# Fitting a helical minibinder to a bacterial response regulator

An exposed phenylalanine on a helix was the landmark of this site, flanked by leucines, with a proline and several acidic residues in the loops beyond. The target was a two-component system response regulator from a Gammaproteobacteria bacterium, and the binder was a 77-residue minibinder. All structures and outcomes here were computed, and none was measured in an assay.

Target sequence: MPRIAIVDDSLFLANKIKNYLETQGHEIVGIADDGITGFELYKTASPDLITLDITMPNRDGFECLKDILVFNPDANVIVISAIDEQAVIVDCINKGAKGFIEKPLQLKSEVFCQDFNQTVNDALE

Starting binder: NAREAEKERIRRKIRLEIEVSAEDIAEQEEELEAIDEMPGEEGAAERKALLEADLANFIRGQPRIIQRLEERLAALQ

In silico complex, binder last:
């Protein structure tokens, strides 16, 4: 059972992500609400994958992405973000993120969920 | 043309952001109401305060996302 950590400054959205991923057979091993606690969670829980919101205030998400990938270049990081400019997406992938999911989280849409599942499963391969 | 297509994509994203965040806010308000129905539960006051702060943060974030999209739309004129 893949072990997943979640970083998002919205507890509500973090729990929506958690509940959805649990229905897909994943175990959620922790939730963090900023980039500092997100990096600590990565180190202490050693998850198979971490989802990371880069739209958190003060660029915390970008710094957290960097910290995780410097610590473990093979880390499976999926970025989840309301920022969808192509340059931002490309930058995250070039830094080593394994995928990108656009907000808002349309968890009632089959197409969105299929893409979310595929993105997570591809990163875990 | 490509510029008009991008403007319409951004307008659609603005509508979607408004619709989904309104649903998310309503769900959070329902959670808060459920706590009010059971005020004697251990930890209820602390849980309510946490959820109220979380909702306030969620609401504060939405205008920034929409403002960025509107600025992108205006730049395309």
């Amino acid at each position: 059972m893949p072990r997943i950590a979640i970083v998002d400054d919205s507890l509500f959205l973090a729990n929506k992500i958690k509940n959805y991923l649990e229905t897909q057979g994943h175990e959620i091993v922790g939730i963090a609400d900023d980039g500092i606690t997100g990096f600590e969670l990565y180190k202490t829980a050693s998850p198979d994958l971490i989802t990371l919101d880069i739209t958190m205030p003060n660029r915390d998400g970008f710094e957290c992405l960097k910290d995780i990938l410097v610590f473990n270049p093979d880390a499976n990081v999926i970025v989840i973000s309301a920022i969808d400019e192509q340059a931002v997406i490309v930058d995250c992938i070039n830094k080593g993120a394994k995928g990108f999911i656009e907000k808002p989280l349309q968890l009632k849409s089959e197409v969105f969920c299929q893409d979310f599942n595929q993105t997570v499963n591809d990163a875990l391969e | 043309n490509a510029r008009e297509a991008e403007k319409e994509r951004i307008r659609r994203k603005i509508r979607l952001e408004i619709e989904v965040s309104a649903e998310d806010i309503a769900e959070q308000e329902e959670e808060l109401e459920a706590i009010d129905e059971m005020p004697g539960e251990e930890g209820a006051a602390e849980r309510k305060a946490l959820l109220e702060a979380d909702l306030a943060n969620f609401i504060r974030g939405q205008p920034r996302i929409i403002q960025r999209l509107e600025e992108r739309l205006a730049a395309l004129q």

The binder began with two helices against the site. On helix 1, R9 and K13 paired with target D84, L16 and V20 covered target P104, and D24, E27 and Q28 surrounded target F12. On helix 2, L50, D54 and F58 met target L11 through L13, while R68 and R72 reached target E85. Each step changed the parent, meaning the best design up to that point.

## Step 1: I25V and R68D

The predicted verdict on I25V with R68D was detrimental. On helix 2, R68 had rested against target I83 and formed a salt bridge with E85. Aspartate did neither, and may have been repelled by that acidic loop. V25 only grazed target F12. Binder I65 also lost target A82, and despite some new packing around target F12, the parent stayed.

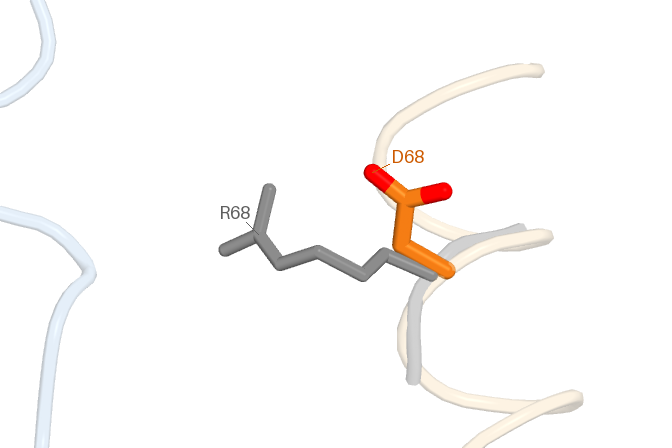
R68D with the old binder overlaid on the new pose, old side chain gray and new orange, and no target residue (blue in other close-ups) near enough to draw. Each close-up shows one of several predicted models, with close polar atoms joined by dashes; only those that persist from model to model count as bonds in the text.

## Step 2: R9K and R72H

R9K with R72H reduced predicted target engagement. Both arginines had formed salt bridges to target D84, and R72 another to E85. K9 kept the charge but held no steady contact, while H72 just brushed target E85. Arginine's reach probably mattered at one or both positions. Neither change was kept.

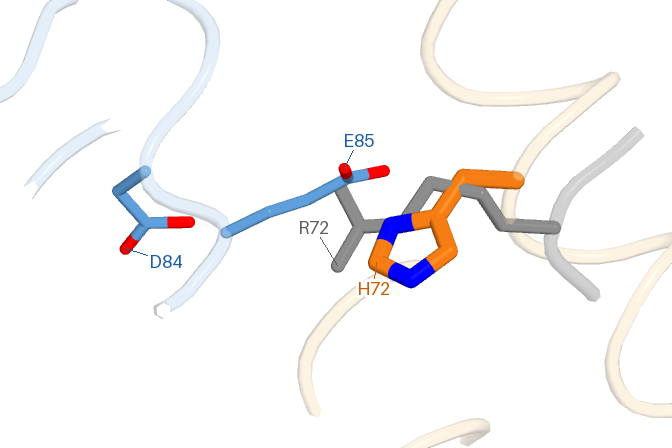
R72H beside target D84 and E85.

## Step 3: E31Q and L32I

The E31Q, L32I variant looked like a better binder than the parent in the prediction. On helix 1, E31 had made no steady contact and Q31 only skimmed target F12, while position 32 stayed out of the interface. Those contacts did not explain the gain. Both changes were carried forward.

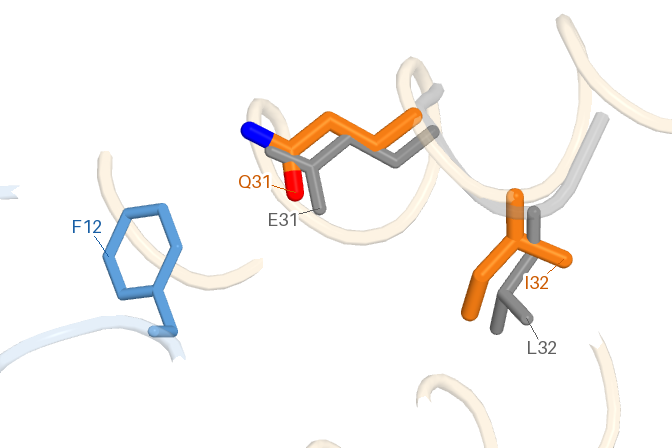
E31Q and L32I with target F12.

## Step 4: A5R, L51K and R68N

A5R, L51K and R68N together were computed to be strongly detrimental. In the parent, A5 had no steady partner, L51 lightly touched target L11, and R68 engaged target I83 and E85. The variant could not be placed reliably and was dropped. Losing the salt bridge or putting a charge beside a leucine could each have contributed.

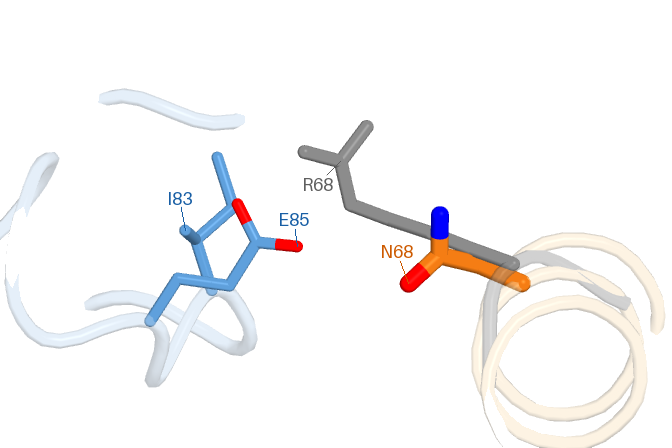
R68N with target I83 and E85.

## Step 5: R9H and I65L

With R9H and I65L, modelled engagement fell below the parent's. H9 still reached target D84, but through a hydrogen bond instead of a salt bridge. L65 sat against target A82 as isoleucine had, and binder K13 gained packing on D84. Trading arginine for a mostly neutral side chain seemed the likelier cost, though it was not tested alone. The parent stood.

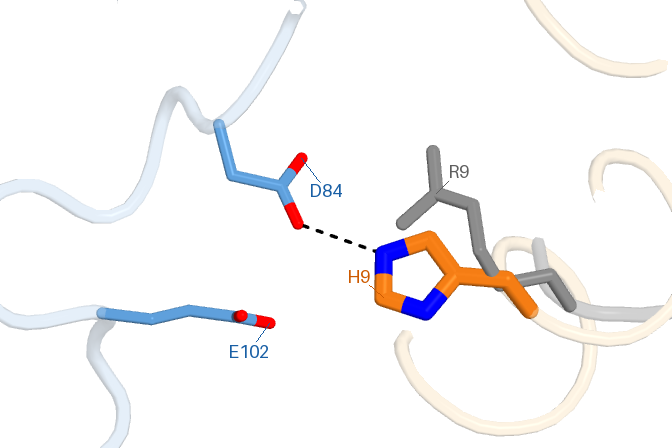
R9H near target D84 and E102.

## Step 6: K13Y and E23D

The K13Y, E23D variant was predicted to bind far worse than the parent and was discarded. On helix 1, K13 had bridged target D84 and E102 and hydrogen-bonded to the K103 backbone, whereas E23 hardly reached target K108. No dependable pose emerged. A bulky, neutral ring was plausibly a poor substitute for a positive charge between two carboxylates.

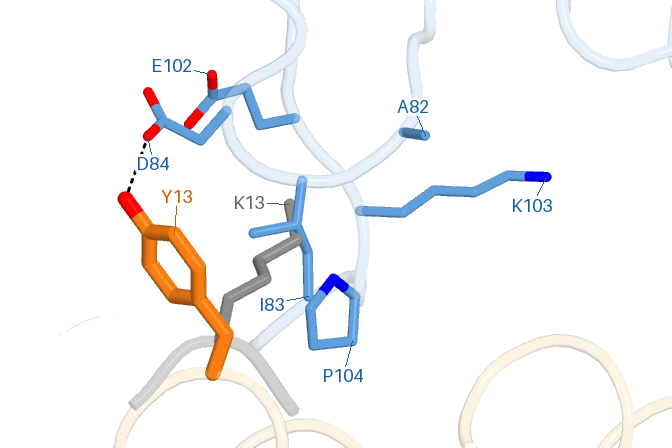
K13Y among target D84, E102, K103 and their neighbours.

## Step 7: K13R and D24E

K13R with D24E came out as strongly detrimental in the calculation. K13 had paired with target D84 and E102, while D24 lay against target F12 and paired with K16. Both charges were preserved, yet the variant's placement was uncertain, suggesting that side-chain length or shape mattered at one or both sites. The parent was retained.

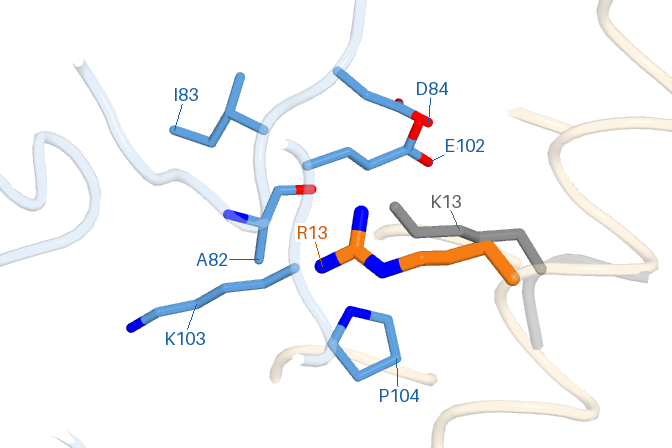
K13R, with the variant overlaid on the parent's pose, near target D84, E102 and P104.

## Step 8: L50M and R72A

L50M with R72A sharply reduced predicted engagement. M50 lost the leucine's contact with target L11, and A72 gave up the salt bridges to target D84 and E85. Helix 2 thus lost a hold near each end, which extra packing of binder K13 on D84 apparently could not offset. Both changes were dropped.

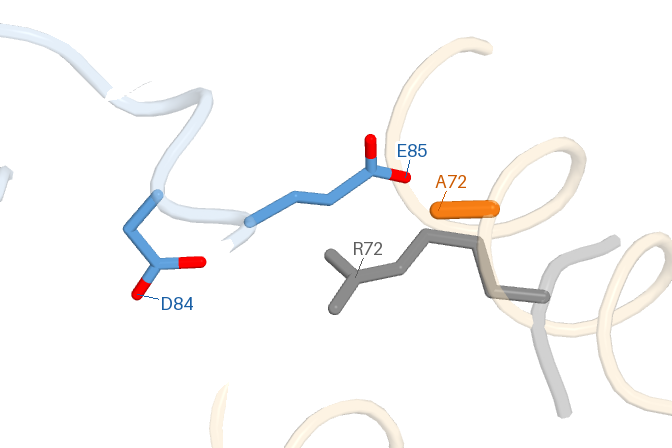
R72A with target D84 and E85.

## Step 9: Q28I and R68F

The Q28I, R68F variant looked like a much worse binder in the model and was set aside. Q28 had leaned on target F12, and R68 had engaged target I83 and E85. Without a trustworthy pose, the new contacts were unknown. Phenylalanine could not have kept the salt bridge, and a branched isoleucine may have fitted the target's ring differently.

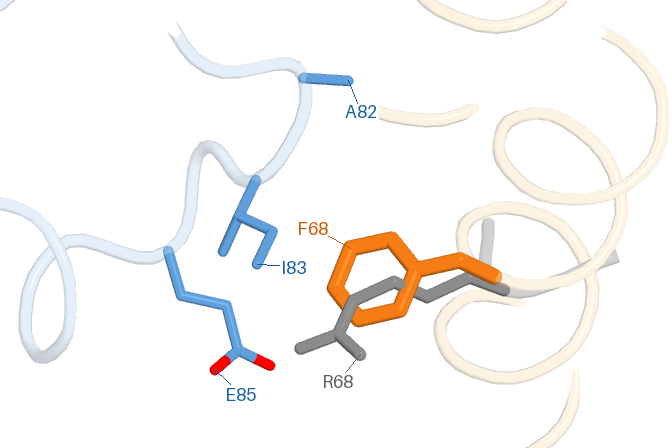
R68F beside target A82, I83 and E85.

## Step 10: I10L, E17W and G61D

The computed verdict on I10L, E17W and G61D was beneficial. On helix 1, E17 had scarcely touched target P104, whereas W17 lay against A82, K103 and P104. A broad indole suits a surface made of a methyl group, a lysine's aliphatic stem and a proline ring. Positions 10 and 61 had no steady contacts before or after, so tryptophan was the plausible contributor, though it was not isolated.

All three changes were carried forward, even though binder R68 lost its contacts with target I83 and E85, and binder R72 lost its salt bridge to E85.

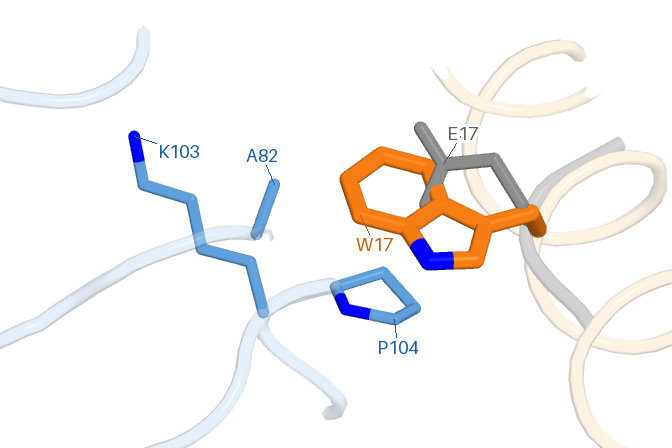
E17W with target A82, K103 and P104.

## Step 11: E27I and E29R

E27I with E29R improved predicted engagement over the parent. Position 27 on helix 1 contacted target F12 before and after, but isoleucine offered the ring a nonpolar partner, perhaps avoiding the cost of partly burying a carboxylate. Position 29 made no steady contact either way, although an indirect effect of its charge reversal remained possible. Both changes joined the parent.

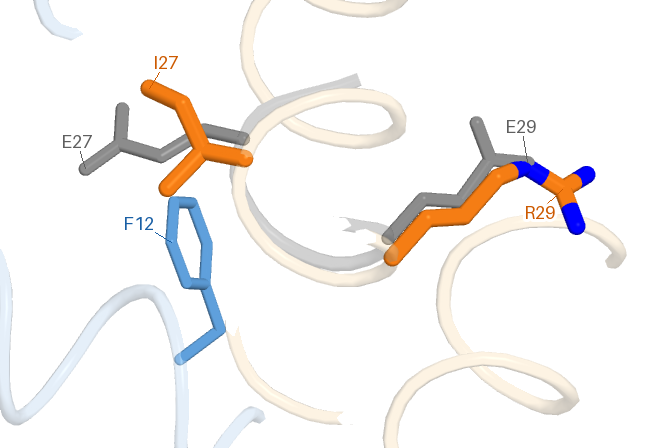
E27I and E29R with target F12.

## Step 12: R9N and Q28V

The R9N, Q28V variant was modelled as a far poorer binder. The short, neutral N9 lost the salt bridge to target D84. V28 still met target F12, but binder D54 shifted its packing from target L11 to S10, and binder L51 settled on L11. The lost charge pair, the altered seating or both may have been responsible. The parent stayed.

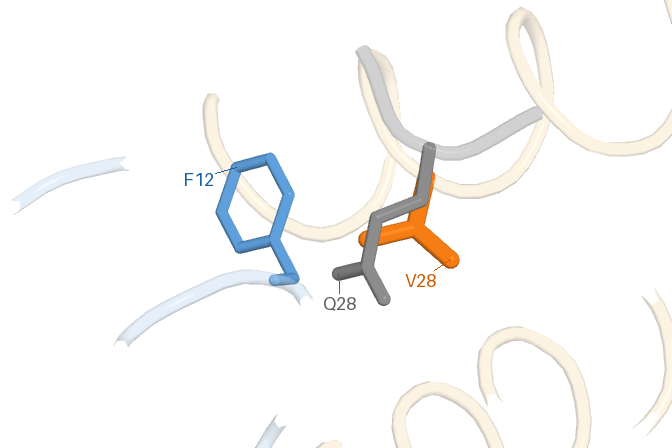
Q28V beside target F12.

## Step 13: Q28G and F58K

Q28G with F58K was predicted to be highly detrimental and was not kept. Q28 had contacted target F12, and F58 on helix 2 had covered target L13. No convincing binding arrangement was found. Glycine removes a side chain and tends to loosen helices, while lysine brings charge to a hydrophobic patch, so either could have hurt.

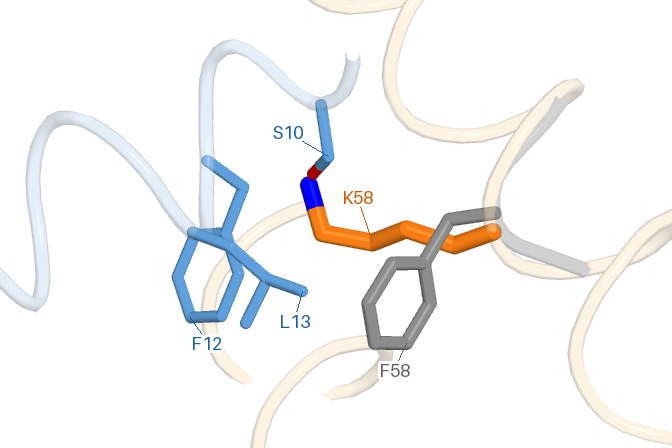
F58K, with the variant overlaid on the parent's pose, near target S10, F12 and L13.

## Step 14: K13I and Q28D

K13I with Q28D greatly lowered computed engagement. The parent's K13 had bridged target D84 and E102, and its Q28 had rested on target F12. The variant had no reliable pose and was rejected. The chemistry looked mismatched at both sites, with a hydrocarbon offered to two acids and an acid offered to an aromatic ring.

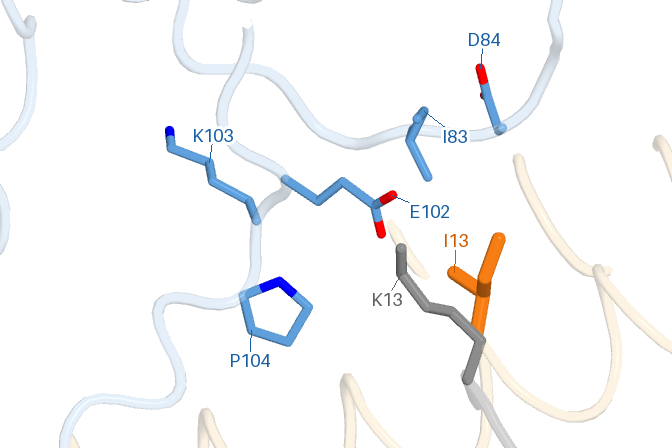
K13I among target D84, E102 and neighbouring loop residues.

## Step 15: L16K and Q31L

The L16K, Q31L variant looked far weaker than the parent in the prediction. Binder L16 had covered target P104 and Q106, and its lysine replacement kept only Q106. L31 lost the glutamine's faint touch on target F12, and binder L50 came off target L11. Thinner hydrophobic coverage was a reasonable explanation. Neither change went forward.

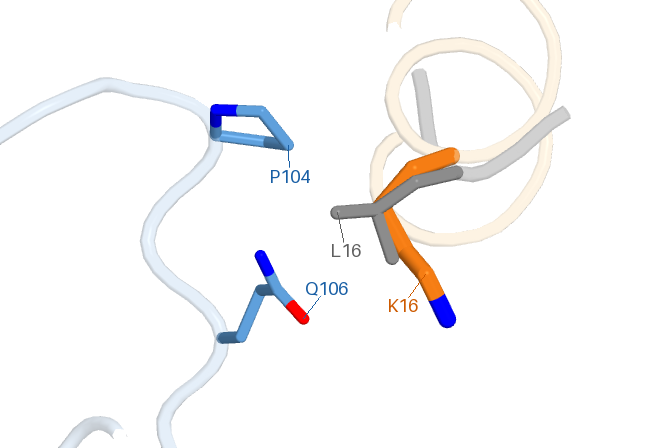
L16K with target P104 and Q106.

## Step 16: Q28I and L50I

The modelled verdict on Q28I with L50I was strongly detrimental. I28 still contacted target F12 and I50 still contacted target L11, while binder D54 moved its packing from L11 to target S10 and gained a hydrogen bond there. Beta-branched residues may have suited these helical positions poorly, but the contacts did not account for so large a drop. The parent stood.

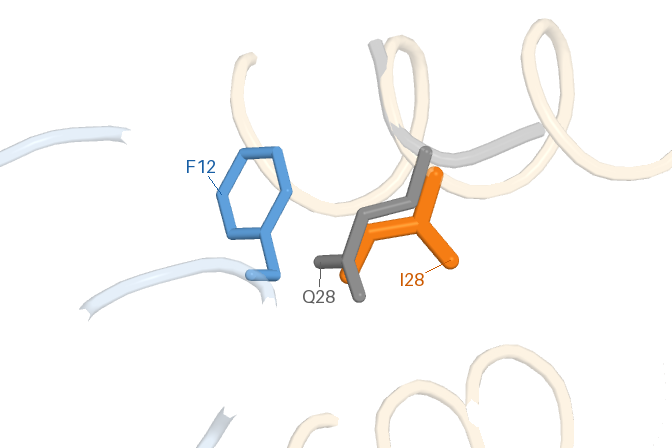
Q28I beside target F12.

## Step 17: K13R, W17Q and Q28F

K13R, W17Q and Q28F together cut predicted engagement steeply. R13 kept the salt bridge to target D84 and reached the A82 backbone and P104, but lost E102. Q17 merely grazed target P104, giving up the tryptophan's broad packing. F28 stayed on target F12, while binder L50 left target L11 and binder D54 picked up target S10. Any of these losses could have contributed, and the changes were dropped.

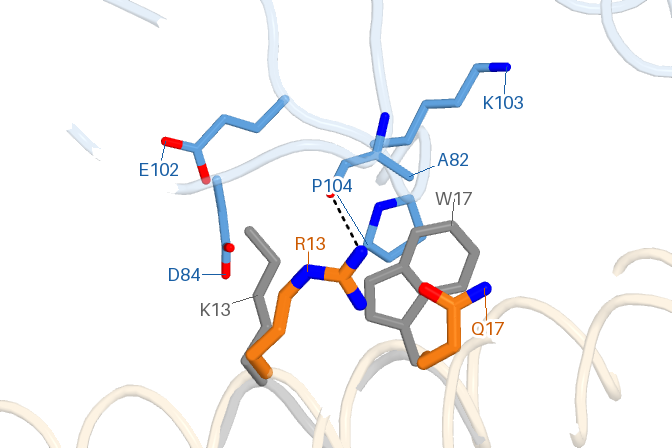
K13R and W17Q with target A82, D84, E102, K103 and P104.

## The best design and what the target wanted

The best design came from step 11 and carried I10L, E17W, E27I, E29R, E31Q, L32I and G61D. It was predicted to bind far better than the start, with a confidently modelled interface.

Final binder: NAREAEKERLRRKIRLWIEVSAEDIAIQREQIEAIDEMPGEEGAAERKALLEADLANFIRDQPRIIQRLEERLAALQ

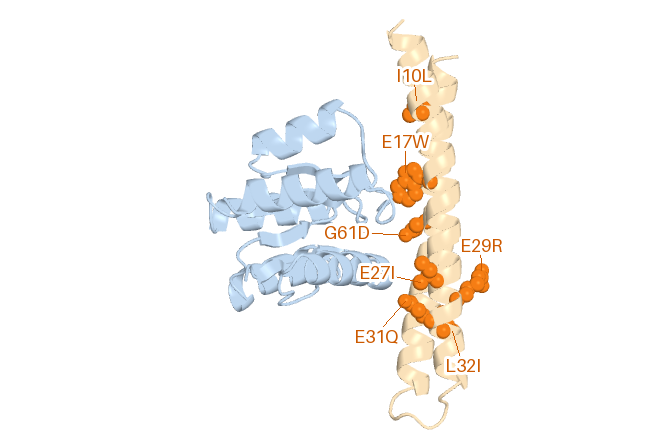
The final complex, with the target pale blue, the binder pale orange and side chains that differ from the start as orange spheres.

At the acidic loops, the predictions favored positive side chains of a particular reach: binder R9 and R72 at target D84, and binder K13 between D84 and E102. Every variant replacing one of them fared worse, even when charge was preserved, although each also carried other changes. Variants replacing binder R68 lost too, but its contacts were absent from the final interface.

Around target P104, the predictions favored nonpolar cover from binder L16, V20 and a large aromatic at 17, with binder I65 on target A82. At target F12, they favored binder I27 and Q28, along with D24, which also paired with target K16. On helix 2, hydrophobic L50 and F58 covered target L11 and L13, and D54 hydrogen-bonded to the backbone of target L11 and F12.

Since no change was tested alone, the cautions were inferences. The predictions argued against shortening or neutralizing the basic residues facing target D84, and against putting lysine on the hydrophobic patches. They also disfavored every variant replacing binder Q28 or L50, including those whose new side chain still touched the same target residue.